Substitutions in a minibinder against a DUF1871 domain-containing protein

The target is a DUF1871 domain-containing protein from Sphingomonadaceae.

Target sequence: MSSIADLQMIQIILHWAWDPIGVRGIEGASDEYDMYALQVLKLLETDAPTDEIANHLTAIVCDRIGLPSNPDRDSDVATMLSQLYAIGR

Starting binder: SEARIRRDRRQLRPQLREVVRLAFVEAGRLSEAEAERLTDYLTDRVMALVTKLIRRAEAAAAQ

Folding the sequences together gives this model.
């Protein structure tokens, strides 16, 4: 899978499965997490372990967005991201 | 709610399918019919996984 397809998959997963702000399915907000998707892609391309990706998602929620953490969601999302990226190799 | 989940799935599937299709087109060794069948198969497998996470998010919001 190309870097473009990888990024698009990550964008879909962050919008539909992660969505800490609660904008799921709102078309005008579909790009809300695009900067974070680029960060996740870089982590995956450098073979970051899944728990590092999960910790990164949690740091975004707490430090960038300013919401209470949900580590179980972030771990499940990171696992899916790693699995989908591995399938595309 | 189940109604919201059904609406979310209707919006999600065409977006996800296009990304999966792009990946197979870029890989480049399948007939168009084979690519379409594999695209639908993989799309539906990923849909099941993402739907599970959507349901968990909806259940948490209802608590």
């Amino acid at each position: 899978m190309s870097s473009i397809a990888d990024l698009q998959m990550i964008q879909i997963i962050l919008h539909w499965a992660w969505d800490p702000i609660g904008v799921r399915g709102i078309e005008g907000a579909s790009d809300e997490y695009d900067m974070y998707a680029l960060q996740v892609l870089k982590l995956l391309e450098t073979d970051a372990p899944t728990d590092e990706i999960a910790n990164h998602l949690t740091a975004i929620v707490c430090d960038r967005i300013g919401l209470p953490s949900n580590p179980d969601r972030d771990s499940d999302v990171a696992t899916m991201l790693s699995q989908l990226y591995a399938i595309g190799r | 709610s189940e109604a919201r989940i059904r609406r979310d799935r209707r919006q999600l599937r065409p977006q996800l399918r296009e990304v999966v299709r792009l990946a197979f087109v870029e890989a480049g060794r399948l007939s168009e019919a084979e690519a379409e069948r594999l695209t639908d198969y993989l799309t539906d497998r990923v849909m099941a996984l993402v739907t599970k996470l959507i349901r968990r998010a909806e259940a948490a919001a209802a608590q």

All structures and binding outcomes here come from computation, and none has been measured.

1. With E26→V, predicted affinity decreases relative to the starting design. In the binder's loop, E26 hydrogen-bonds to target S2, including its backbone. Valine's side chain cannot do this and finds no lasting partner, and the binder adopts a different pose. Losing those bonds may be the cost, and the starting design remains the current lead.

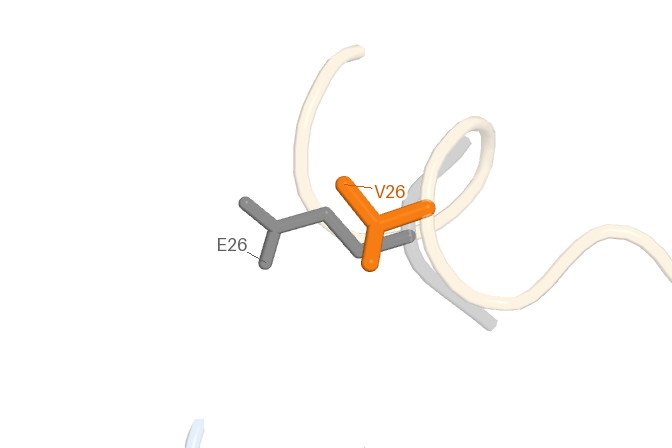
E26→V with the old binder laid onto the new pose; close-ups show old side chains gray, new ones orange and target residues blue, though none is near enough to draw here. In every panel, a dashed line is a polar contact in that particular model; a bond that most other predictions lack is treated as absent in the text.

2. I54→M is predicted to improve binding and becomes the current lead. Both side chains, on helix 2, lie against target W16 and R24, but the unbranched, flexible methionine may fit them more easily. Binder D8 gains a salt bridge to R24, and binder R4 bonds to that residue's backbone despite their like charges. Meanwhile, binder Q15 loses its hydrogen bond to W16, and binder L53 leaves target D76 and V77.

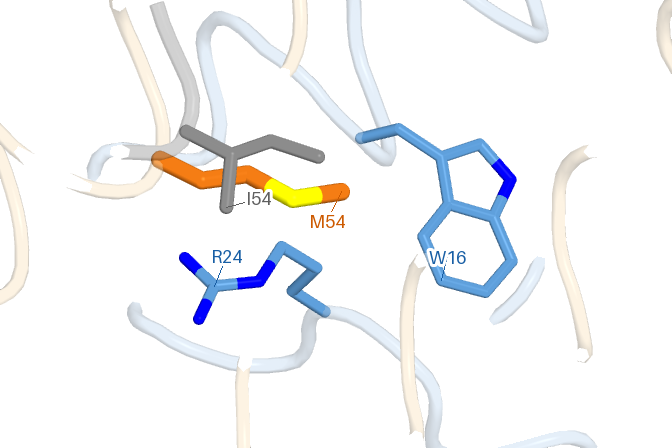
I54→M beside target W16 and R24.

3. E26→L leaves predicted affinity about the same and is not kept. In the current lead, E26 only grazes target S2 and A5, so there may be little left to lose. Leucine just brushes target Q8, and the pose changes again.

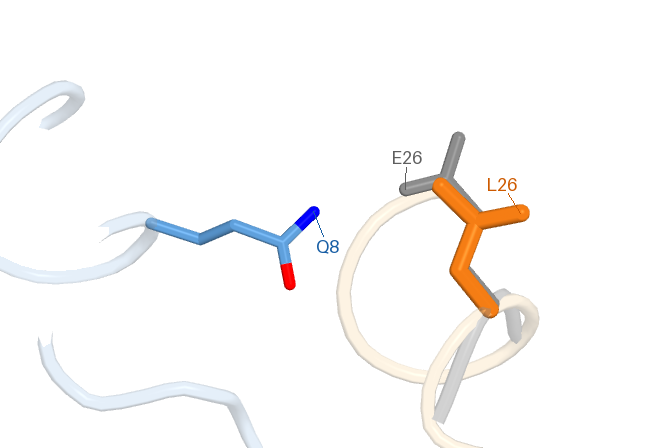
E26→L near target Q8, with the old binder laid onto the new pose.

4. I5→L/V46→Y is predicted to be severely damaging and is dropped. Binder I5 on helix 1 has only marginal contact with target R24, while V46 on helix 2 rests against target L84. The mutant cannot be placed with confidence, so its contacts explain nothing. A bulky tyrosine with a polar hydroxyl could suit that nonpolar surface poorly, but neither substitution is tested alone.

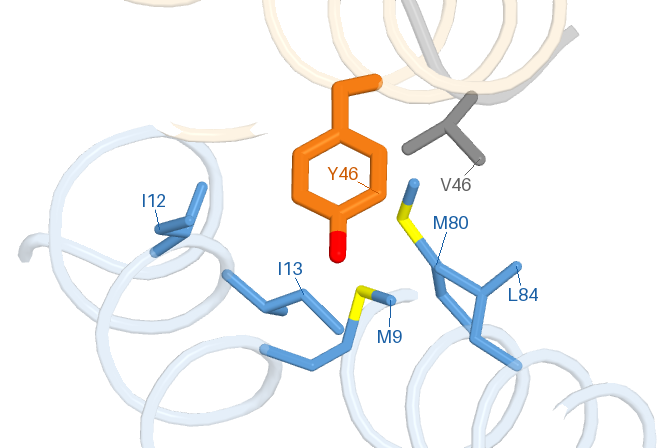
V46→Y with target M9, I12, I13, M80 and L84.

5. For E26→I/A57→R, predicted affinity decreases sharply, and the current lead stands. The binder docks differently, with isoleucine skimming target Q8. On helix 2, A57 sits at the edge of target R24, whereas the new arginine has no stable contact. Repulsion between the arginines is possible, as is a loop ill suited to β-branched residues such as valine and isoleucine. This mutant cannot separate the two.

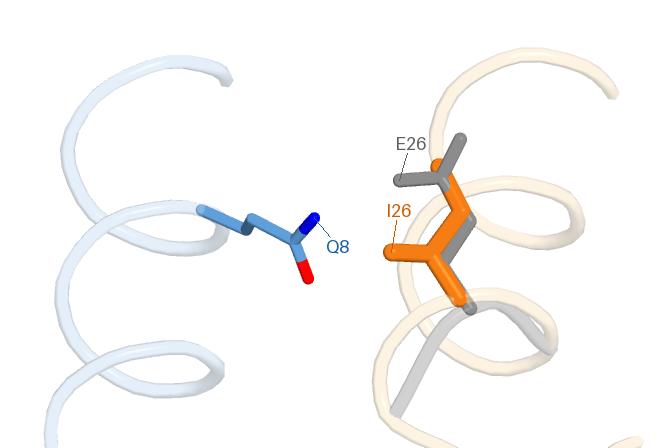
E26→I near target Q8, with the old binder laid onto the new pose.

6. The predicted effect of D8→Y/R45→M is positive, and both substitutions join I54→M in the current lead. On helix 1, tyrosine gives up the aspartate's salt bridge to target R24 but still lies against it and W16. On helix 2, an arginine with no steady partner becomes a methionine that meets target M80, plausibly extending the hydrophobic interface. Binder Q15 regains its hydrogen bond to W16, and Q15 and L16 replace binder V19 against target I12. Binder R4 lets go of R24. Neither substitution can take sole credit.

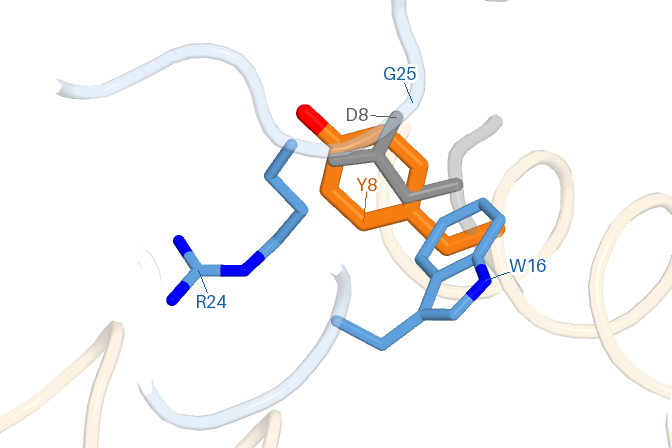
D8→Y beside target W16, R24 and G25.

7. V50→L is predicted to be tolerated, without a gain, so valine stays. This helix 2 residue rests on target W16 and A17. The longer leucine keeps W16 and trades A17 for target R24, while binder L49 picks up target V77. The extra carbon seems to redistribute the packing without improving it.

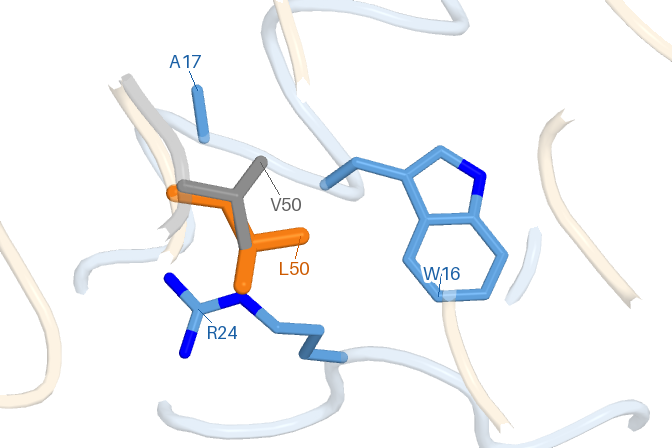
V50→L with target W16, A17 and R24.

8. Predicted affinity holds steady with Y8→T/E18→N, which is not carried forward. Threonine still touches target W16 but no longer reaches R24. Farther along helix 1, E18's faint contact with target Q8 disappears with asparagine. Binder V19 and L22 gain packing on target A5 and I4, respectively, and binder R4 nears the like-charged R24. The aromatic ring at position 8 appears dispensable, at least in this pairing.

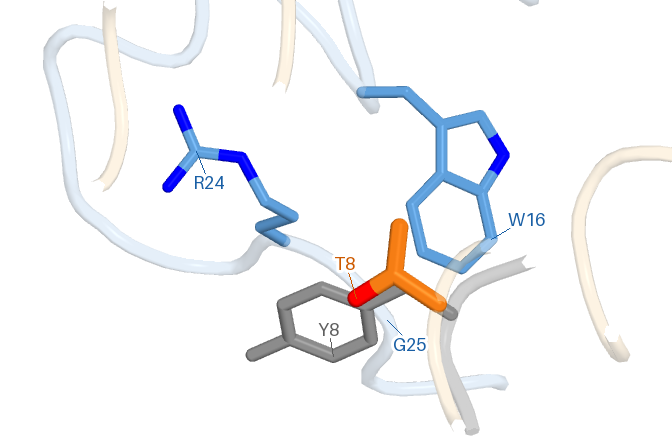
Y8→T beside target W16, R24 and G25.

9. L12→R/R29→Q is predicted to impair binding and is discarded. Arginine at helix 1 position 12 still lies on target W16, but brings a charge to a spot that leucine fills with hydrocarbon. In the loop, glutamine loses R29's hydrogen bond to the backbone of target R89. The pose shifts: binder Y8 and Q11 come off W16 as binder L16 moves onto it. Either substitution could be responsible.

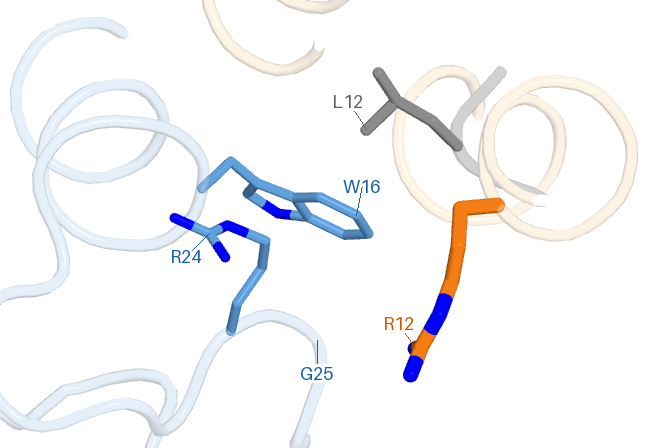
L12→R with target W16, R24 and G25, the old binder laid onto the new pose.

10. V50→G has an essentially neutral predicted effect, and the current lead is unchanged. Without a side chain, position 50 hardly reaches target W16, A17 or R24. Binder V46 and L53 also lose packing, while binder Y8, L42 and L49 gain it on target G25, L84 and D76, respectively. These gains may compensate, though the contacts do not really explain why a helix-destabilizing glycine costs so little.

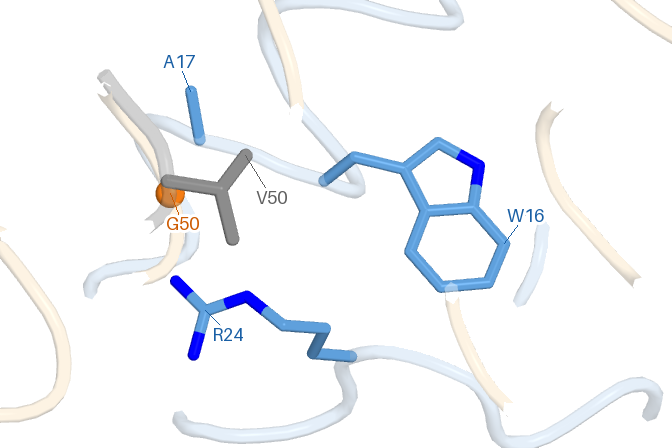
V50→G with target W16, A17 and R24.

11. With L53→M/R56→E, predicted affinity barely moves, and neither helix 2 substitution is kept. Methionine takes over leucine's contacts with target A17 and R73, and binder L49 gains target V77. The charge reversal removes R56's salt bridge to target D76. That bridge seems expendable here, perhaps because binder K52 also pairs with D76 in the current lead.

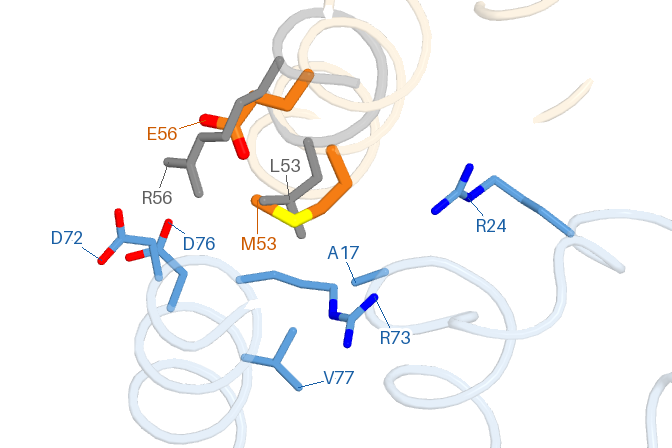
L53→M/R56→E among target A17, R24, D72, R73, D76 and V77.

12. The predicted effect of R29→D is negative, so arginine stays. The short, acidic aspartate cannot donate the loop's hydrogen bond to the backbone of target R89. Farther away, binder Q15 loses target I12 and W16, and binder M45 loses target M80, although other packing forms. Since the glutamine mutant also loses the bond and fares worse in prediction, R29 probably helps anchor the binder.

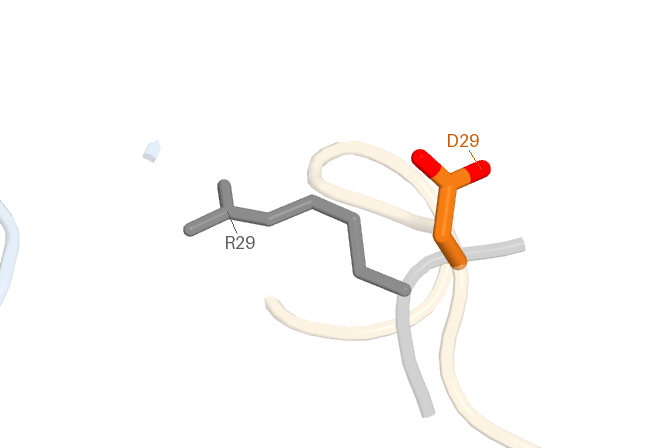
R29→D with the old binder laid onto the new pose and no target residue near enough to draw.

13. E18→R/V46→M is predicted to be tolerated but no better, and is set aside. Arginine at 18 finds no partner in place of glutamate's slight touch on target Q8. Methionine at 46 keeps valine's contact with target I13 and extends to I12 and M80, while binder L53 loses target A17. This hydrophobic patch apparently has room for a flexible chain, yet the wider contact brings no net predicted gain.

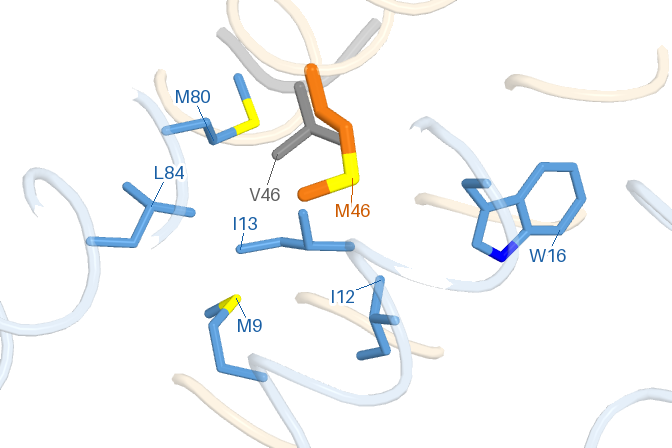
V46→M among target M9, I12, I13, W16, M80 and L84.

14. A23→R makes no real difference to predicted affinity and is not adopted. Alanine, late in helix 1, scarcely meets target A5. Arginine reaches across to hydrogen-bond with the backbone of target L84, Y85 and I87, but comes close to the positive R89. Binder R29 switches its backbone bond from R89 to target G88. Repulsion and the cost of ordering a long side chain may cancel the new bonds.

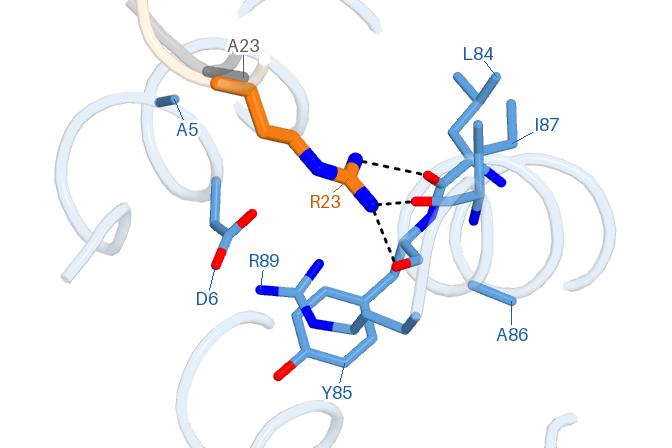
A23→R with target A5, D6, L84, Y85, A86, I87 and R89.

15. For Q15→R/K52→N, predicted affinity is about level with the current lead, which stays. Arginine on helix 1 keeps Q15's packing on target I12 but loses both the packing and the hydrogen bond with W16. Asparagine on helix 2 gives up K52's salt bridge to target D76, leaving binder R56 available for that role. Neither polar interaction looks essential.

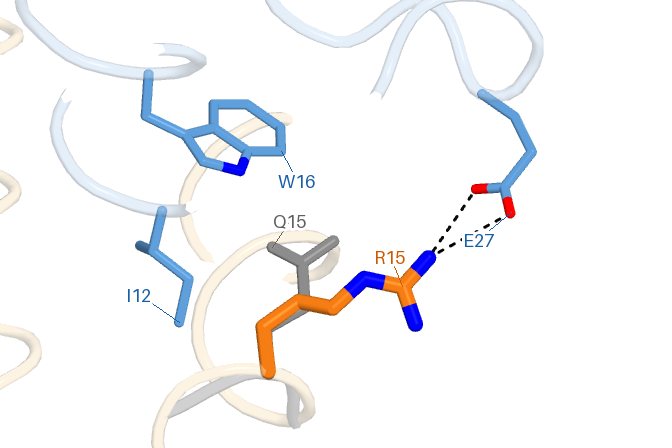
Q15→R with target I12, W16 and E27.

16. E36→D/M45→R is predicted to be damaging and is not retained. Neither acid at position 36 on helix 2 holds a contact with the target. Restoring arginine at 45 removes the packing on target M80. Binder R29 also loses its backbone bond, and binder V46 moves from target I13 to L84. Losing the methionine is the likelier cause, though aspartate could also weaken the helix.

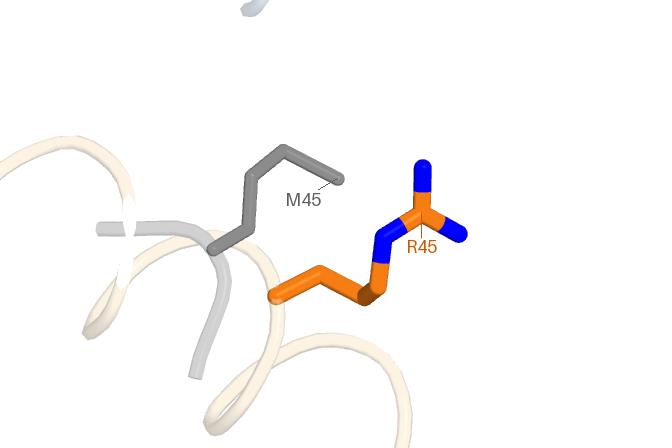
M45→R with the old binder laid onto the new pose and no target residue near enough to draw.

17. Y8→V leaves predicted affinity essentially unchanged and is not kept. Like threonine, valine touches target W16 but not R24. Binder Q11 loses its bond to the backbone of target G25, while binder L49 gains target D76 and V77. With no second substitution involved, this is firmer evidence that a small side chain suffices at position 8.

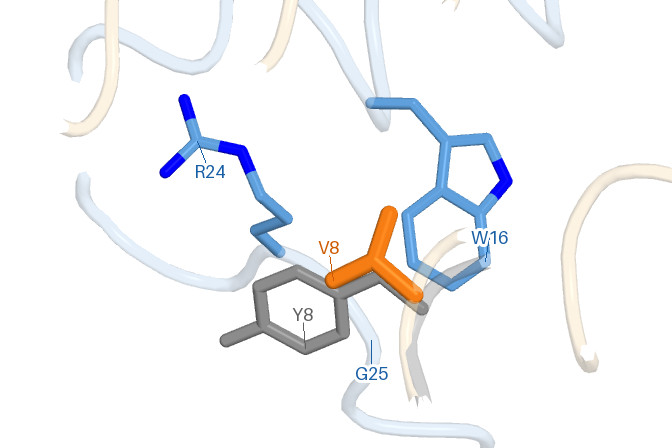
Y8→V beside target W16, R24 and G25.

The best design overall is mutant 6, which carries D8→Y/R45→M/I54→M. It is predicted to bind far better than the starting design, with a confidently modelled interface.

Final binder: SEARIRRYRRQLRPQLREVVRLAFVEAGRLSEAEAERLTDYLTDMVMALVTKLMRRAEAAAAQ

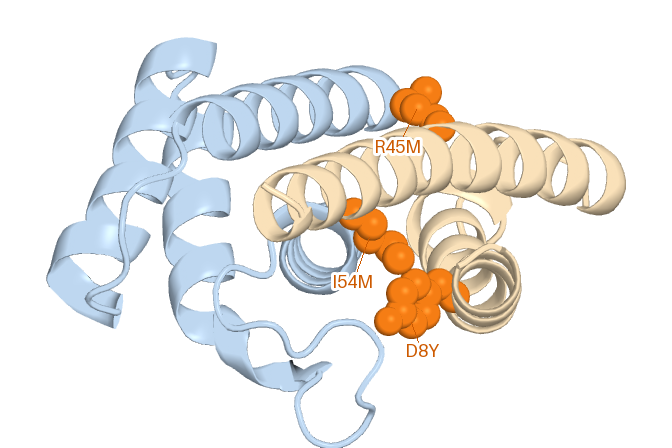
The final complex, with the target pale blue, the binder pale orange and side chains that differ from the start as orange spheres.

The predictions favor a binder that covers this target's nonpolar surface with both helices. Binder Y8, Q11, L12, Q15 and V50 surround target W16, while L16 and V19 cover M9, V46 meets I13, and L49 and L53 rest on A17. The best-supported preferences are methionine at 54 against target R24 and arginine at 29, reaching the backbone of target R89. Methionine at 45 against target M80 is also favored, on evidence from paired substitutions.

There is latitude elsewhere. Position 8 accepts tyrosine, valine or threonine, position 50 accepts valine, leucine or glycine, and methionine fits at 46 and 53. Of the salt bridges from binder K52 and R56 to target D76, either appears dispensable while the other residue remains.

The predictions argue against aspartate at 29 and against β-branched residues at 26, where every tested substitution changes the pose. Arginine at 12, 45 or 57, glutamine at 29 and tyrosine at 46 also warrant caution, although each is tested only alongside another substitution.